Side-Chain Choices in a Minibinder Against Calpastatin

The target was calpastatin, or possibly one domain of it, with this sequence: MKSHNLERYISAQKSVYQTALGELKSGKKQSHWMWYIFPQIQGLGYTEISKRYAIEDLEEAAEYLQHRMLGPRLILLSHVLLSLETNDAHKIFGSPDDLKLKSCMTLFSHVPGADPVFELVLKKFFNGLKDHITLKILNLQNQN

The site was largely helical. One target helix supplied Pro72, Arg73, Leu76, His79, Val80, Leu82 and Ser83, and another supplied Pro116, Val117, Leu120 and Lys123. Flanking target loops carried Arg68, Met69 and Glu85.

The starting minibinder had 63 residues: MSKGKKSKKQIELEKEIRELSKENVKELEKALEENEKKPPEQADMSKFALSKRIAEVGKLVLS

Predicted structure:
């Protein structure tokens, strides 16, 4: 059955969202919040925390974007990234969190009707290239 | 692969997106704070759509 436990993100973000916002505005991630703030498609990570905060499929991603707090937060943080002077995601996030951003933006850019901000982040930091592993997982889920 | 550097036009469009996003962040923060004071069913989601100017410039950047 579908499990749309988006509350896990709300609960985790309660303690880290303002810290993440401030660090991103300053241009440098300095603490640990990537999984809760820029979630990625299931299948990329092996740890319990990565599995717990993975987005199951495009349906959950769409519900995330439609959520009254989670969607607006992701859109707002994406605009913070667009507002930064640097175009170097590694400078902001380090490794491997820069690649997690790419995976996150790829996933949400594929939600039908998604805000174009996610592709703009991909253009700014990744020359418009998408995360091929994320695309492969989404294609397998779509049975194409 | 041949990789032309970005044109002056492309660089200027990217600067415009950056400046518009700075303004948009301020507006979105205010809208998000206002929604947090409301019951969930009363949240105004309209402010989280990309502005018309950013959408227009973004299409040029993405093309």
């Amino acid at each position: 059955m579908k499990s749309h436990n988006l509350e896990r993100y709300i609960s985790a973000q309660k303690s880290v969202y303002q810290t993440a916002l401030g660090e991103l505005k300053s241009g440098k991630k300095q603490s640990h919040w990537m999984w809760y703030i820029f979630p990625q498609i299931q299948g990329l990570g092996y740890t319990e925390i990565s599995k717990r905060y993975a987005i199951e499929d495009l349906e959950e991603a769409a519900e995330y974007l439609q959520h009254r707090m989670l969607g607006p937060r992701l859109i707002l943080l994406s605009h913070v990234l667009l507002s930064l002077e640097t175009n170097d995601a590694h400078k902001i996030f380090g490794s491997p969190d820069d690649l997690k951003l790419k995976s996150c933006m790829t996933l949400f850019s594929h939600v039908p009707g998604a805000d174009p901000v996610f592709e703009l982040v991909l253009k700014k930091f990744f020359n418009g290239l998408k995360d091929h592993i994320t695309l492969k997982i989404l294609n397998l889920q779509n049975q194409n | 692969m041949s990789k032309g550097k970005k044109s002056k036009k492309q660089i200027e469009l990217e600067k415009e997106i950056r400046e518009l996003s700075k303004e948009n962040v301020k507006e979105l923060e205010k809208a998000l704070e206002e929604n947090e004071k409301k019951p969930p069913e009363q949240a105004d989601m309209s402010k989280f759509a990309l502005s018309k100017r950013i959408a227009e410039v973004g299409k040029l950047v993405l093309s």

It faced the site with a long first helix, a connecting loop and a second helix. Each variant was made from, and compared with, the best design so far, called the incumbent. All structures and effects on binding described here were computed, not measured.

1. With Leu28Val + Glu29Asp, predicted binding came out weaker than for the incumbent. Both mutations shortened side chains on the first helix. Val28 still touched target Leu76 but no longer reached His79, whereas Asp29 preserved the salt bridge to target Lys25. Binder Lys22 also lost its bridge to target Glu85. Reduced reach was a plausible cause, although neither mutation was tested alone.

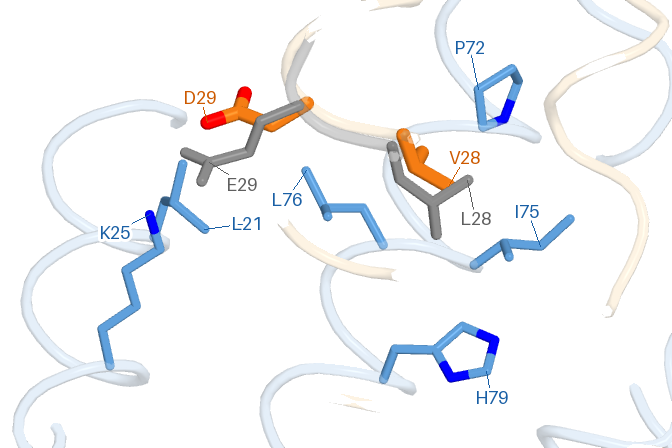
Leu28Val + Glu29Asp, with old side chains in gray, new ones in orange, and target residues including Lys25, Leu76 and His79 in blue. Dashes in these pictures mark polar contacts in a single prediction; a bond that most other predictions lack is treated as absent in the text.

2. In the Glu36Phe variant, modelled recognition of the target was about equal to that of the incumbent, which was retained. Near the end of the first helix, phenylalanine gave up glutamate's salt bridge to target Arg73 but stayed against Met69. The charge therefore seemed dispensable when a large side chain took its place.

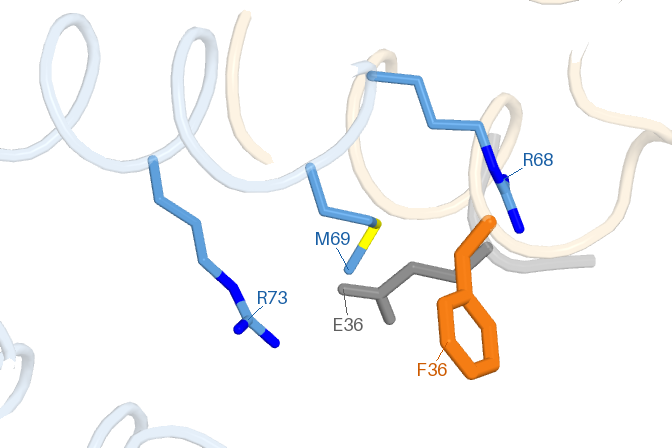
Glu36Phe beside target Arg68, Met69 and Arg73.

3. Variant Leu50Phe gave approximate parity in predicted affinity and was not kept. The loop leucine had rested on target His79 and Pro116, while phenylalanine found no stable partner. Leucine's contacts apparently contributed little.

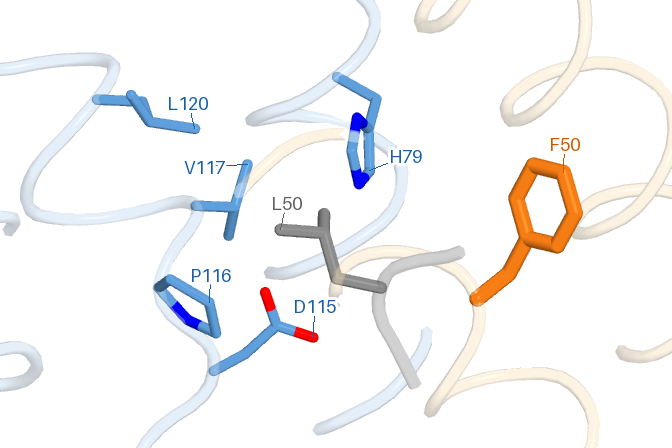
Leu50Phe with target His79, Asp115 and Pro116.

4. Predicted affinity after Ile54Phe was improved, and this variant became the incumbent. On the second helix, isoleucine had reached only target His79. Phenylalanine kept that contact and extended to Leu82, Val117 and Leu120. The broad aromatic ring probably filled a hydrophobic patch between the target helices that isoleucine had left uncovered.

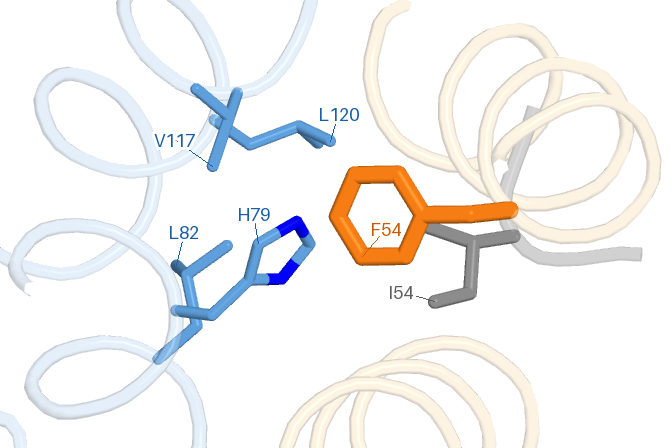
Ile54Phe with target His79, Leu82, Val117 and Leu120.

5. If tested, Phe54Leu + Ala55Asp was expected to come out behind the incumbent. Leu54 retained target His79 but fell short of Leu82, Val117 and Leu120. Its neighbor on the second helix only grazed target Pro116, whether alanine or aspartate. The contacts pointed to loss of the ring, though a cost from the new charge could not be excluded.

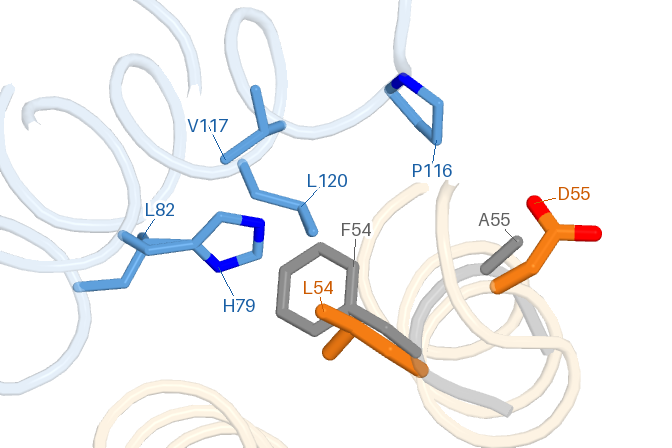
Phe54Leu + Ala55Asp with target His79, Leu82, Pro116, Val117 and Leu120.

6. With Leu32Glu, computed binding came out about equal to that of the incumbent, and leucine stayed. This first-helix position exchanged packing against target Pro72 and Arg73 for packing and a hydrogen bond with target Tyr17. The new polar interaction may have offset the lost nonpolar contact.

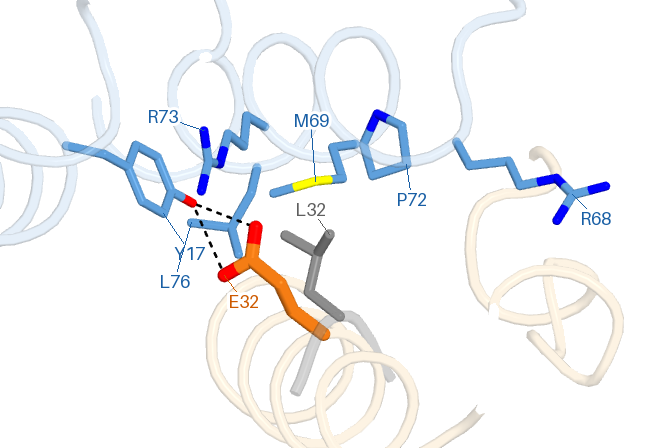
Leu32Glu with target Tyr17, Pro72 and Arg73.

7. In the Phe48Tyr variant, predicted recognition roughly matched that of the incumbent, so phenylalanine was kept. Either ring lay against target Pro72 from the binder loop, and tyrosine added a hydrogen bond to the backbone of target Arg68. Such a bond may yield little when it merely replaces bonds to water.

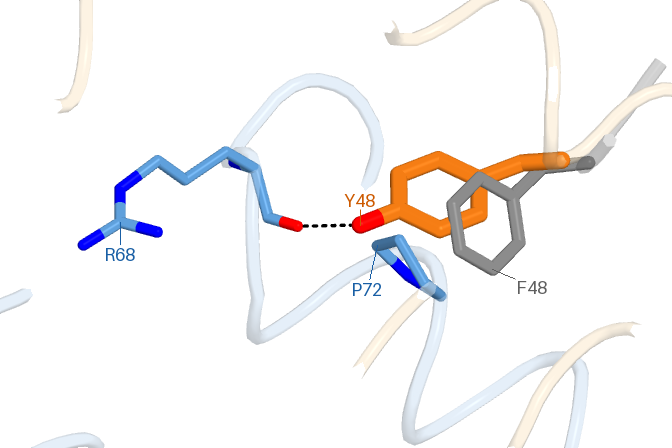
Phe48Tyr beside target Arg68 and Pro72.

8. Variant Arg18Ser + Glu29Leu gave near parity in predicted affinity and was set aside. The first helix lost salt bridges to target Glu85 and Lys25. However, Ser18 hydrogen-bonded to the backbone of target Leu82 and removed a positive charge near target Lys124, while Leu29 maintained contact with target Leu76. Either these effects balanced or the bridges were worth little.

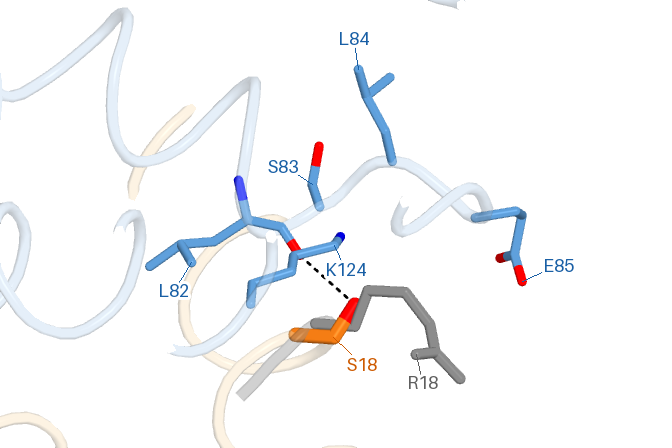
Arg18Ser with target Leu82, Ser83, Glu85 and Lys124.

9. Modelled affinity after Phe54Gln was reduced. Glutamine scarcely reached target His79 and gave up the ring's contacts with Leu82, Val117 and Leu120. A restored salt bridge between binder Lys22 and target Glu85 did not compensate. This single mutation supported the inference that the patch needed a large nonpolar surface, which a flexible amide could not offer.

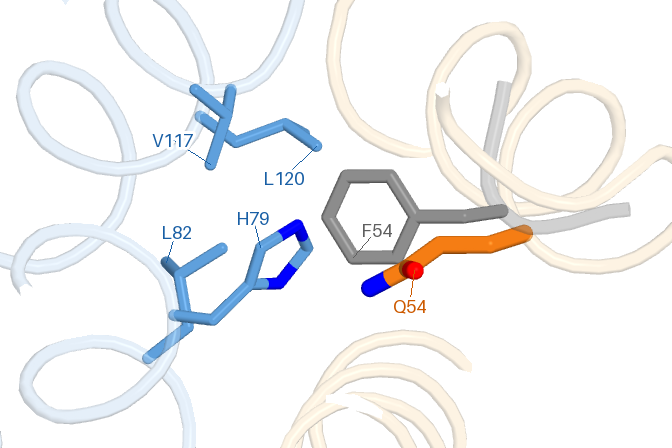
Phe54Gln with target His79, Leu82, Val117 and Leu120.

10. Gln10Glu was expected to come out level with the incumbent, and it was not adopted. Early in the first helix, glutamine had only brushed target Lys123. Glutamate offered a complementary charge but formed no lasting contact, suggesting that the position was too peripheral to matter.

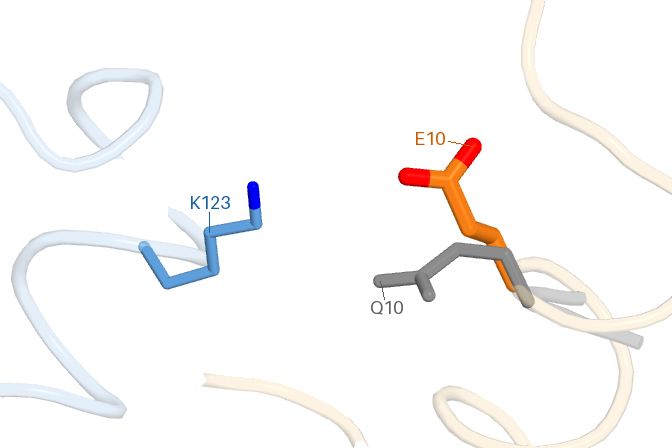
Gln10Glu with target Lys123.

11. With Ala49Tyr, predicted binding came out about the same, leaving the incumbent in place. Neither residue at this loop position engaged the target consistently, so the added aromatic bulk presumably had nothing to bury itself against.

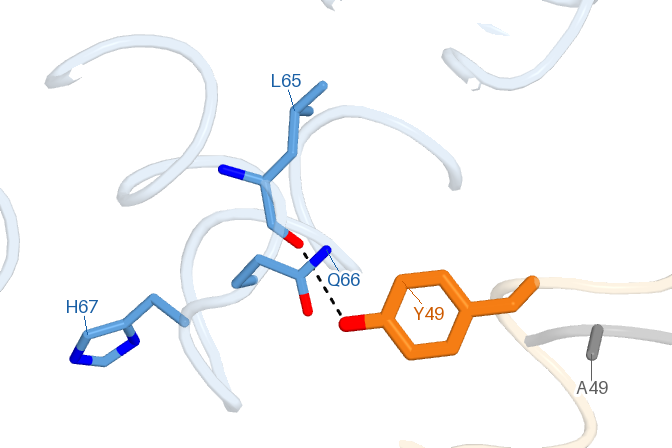
Ala49Tyr with target Leu65, Gln66 and His67.

12. In the Val25Asn + Leu62Ile variant, computed recognition was poorer than in the incumbent. On the first helix, Asn25 kept valine's contacts with target His79 and Val80, added Leu76, and hydrogen-bonded to Ser83 and the Val80 backbone. On the second, Ile62 lost target Lys123, and Phe54 slipped off target Leu82. The cost of burying a polar amide, the disturbed packing, or both may have outweighed the new bonds.

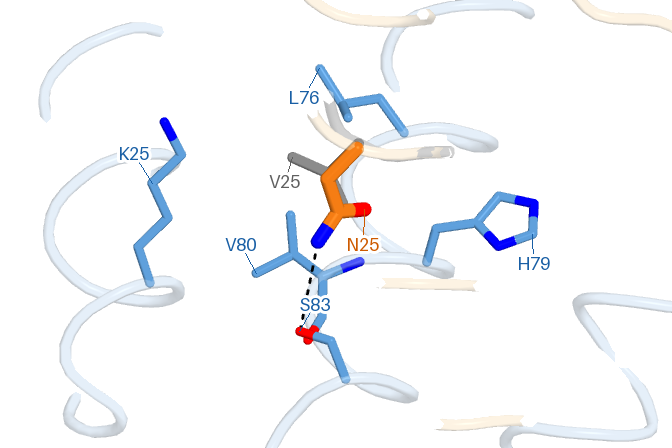
Val25Asn with target Leu76, His79, Val80 and Ser83.

13. Variant Val61Asp gave a loss in predicted affinity. Near the end of the second helix, valine had leaned on target Leu120, whereas aspartate had no steady partner. Binder Leu62 also parted from target Glu119 and Leu120, although the backbone of binder Gly58 gained a hydrogen bond to target Lys123. A carboxylate was probably ill suited to this nonpolar surface.

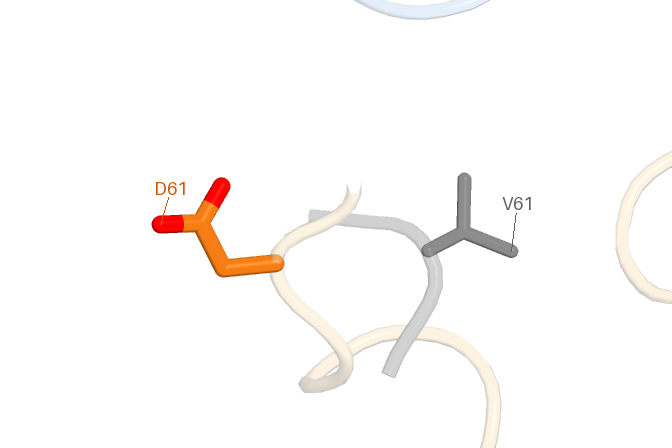
Val61Asp, with the old binder laid onto the new pose and no target residue near enough to draw.

14. Predicted affinity after Ile17Leu + Asn35Gln was improved, and both first-helix mutations joined Phe54 in the incumbent. Binder position 17 switched from target Leu82 to Leu120. Asn35 had hardly met target Arg68, but Gln35 hydrogen-bonded with it through the backbone of each partner and touched target Met69. Binder Lys22 also regained its bridge to target Glu85. Leucine's shape or glutamine's extra length could have helped, but their shares were not separated.

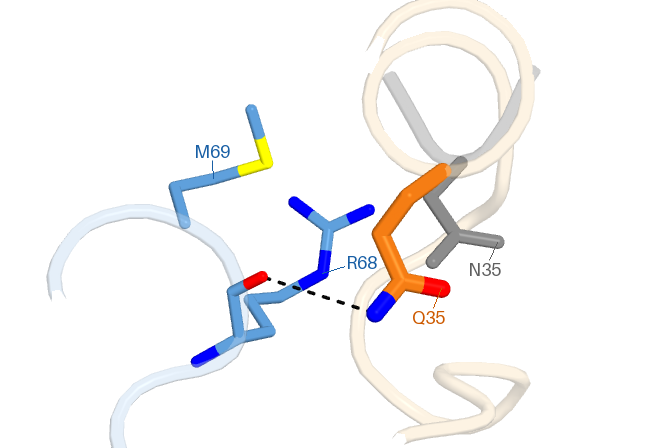
Asn35Gln beside target Arg68 and Met69.

15. Leu50Pro was expected to come out ahead of the incumbent, and it was carried forward. Leucine by then touched only target Pro116, while proline contacted Asp115 as well. Binder Phe54 gained packing against target Pro116 and Val117, and binder Met45 reached target Gln66. Because proline restricts the backbone, it may have settled the loop and adjoining helix in a way that phenylalanine at this position had not.

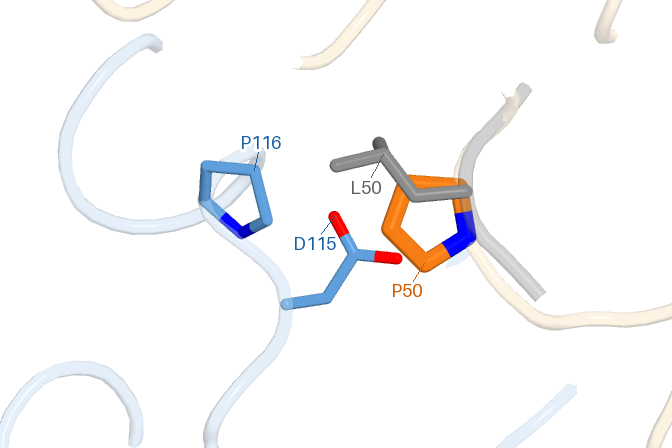
Leu50Pro beside target Asp115 and Pro116.

16. With Ala31Ile + Glu36Ala, predicted binding came out far weaker than for the incumbent. On the first helix, position 31 made no stable target contact in either form, while Ala36 lost most of glutamate's packing on target Met69. Binder Lys22, Leu28 and Met45 also lost interactions with target Glu85, His79 and Gln66, respectively. Since Phe36 had been tolerated, size may have mattered there, but the mutations were not isolated and the contacts did not fully explain so large a drop.

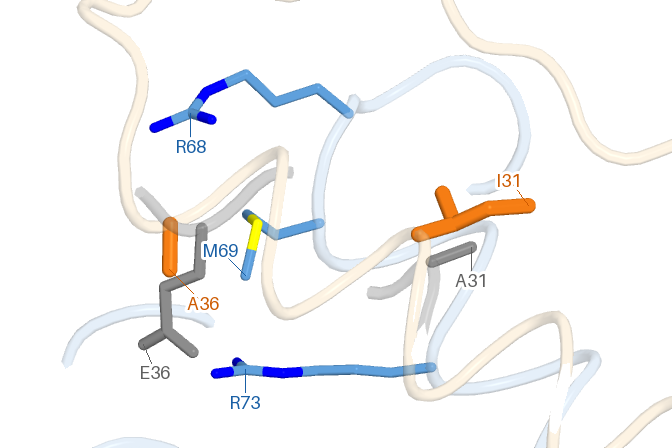
Ala31Ile + Glu36Ala with target Arg68, Met69 and Arg73.

17. In the Asn24Lys variant, modelled recognition was about equal to that of the incumbent, and asparagine remained. Both side chains lay against target His79 from the first helix, so this contact appeared to tolerate added length and a positive charge.

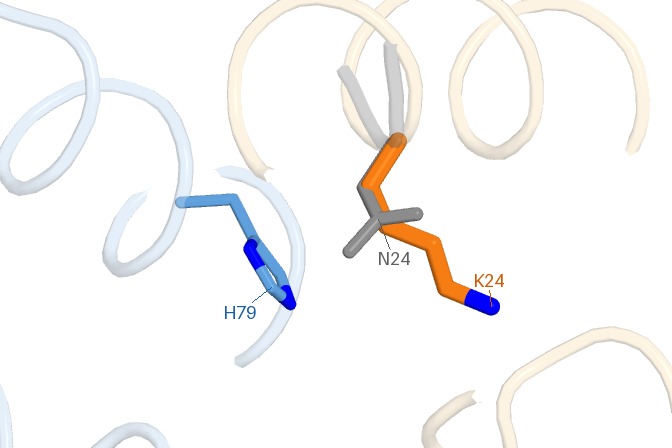
Asn24Lys beside target His79.

18. Variant Met45Glu gave a loss in predicted affinity. The loop methionine had stretched across target Gln66, Arg68 and Pro72, whereas glutamate only skimmed Gln66 and formed no salt bridge with Arg68. Binder Phe54 also lost target Pro116. Flexible nonpolar packing seemed to suit this surface better than a nominally complementary charge.

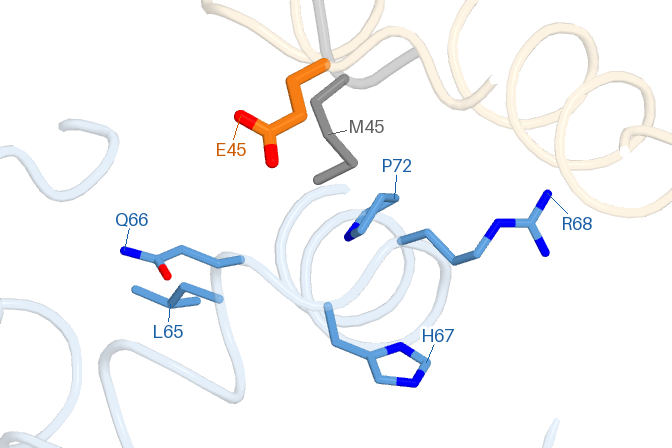
Met45Glu with target Gln66, Arg68 and Pro72.

The best design overall was variant 15, carrying Ile17Leu + Asn35Gln + Leu50Pro + Ile54Phe. It was predicted to bind far better than the start, and its interface was modelled with confidence. Its sequence was: MSKGKKSKKQIELEKELRELSKENVKELEKALEEQEKKPPEQADMSKFAPSKRFAEVGKLVLS

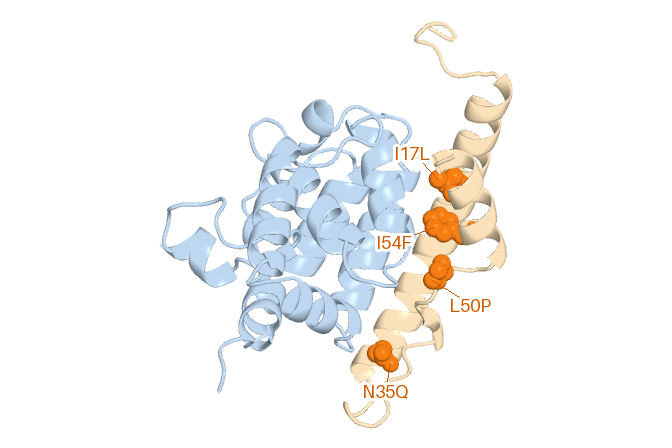
The final complex, with the target in pale blue, the binder in pale orange, and side chains that differ from the start as orange spheres.

The predictions favored a binder with an aromatic ring at position 54, spanning target His79, Leu82, Val117 and Leu120, and a proline at 50 against target Asp115 and Pro116. They also favored nonpolar side chains at binder positions 45 and 61, facing target Pro72 and Leu120, respectively. Paired mutations gave less direct support for binder Leu17 with Gln35, and for keeping Val25, Leu28, Leu62 and a residue at 36 large enough to reach target Met69. Binder positions 10, 24, 32, 48 and 49 tolerated the substitutions tried, and extra hydrogen bonds or salt bridges did not reliably raise predicted affinity. The changes to avoid were smaller or polar residues at 54, negative charges at 45 or 61, and especially the combination Ala31Ile + Glu36Ala.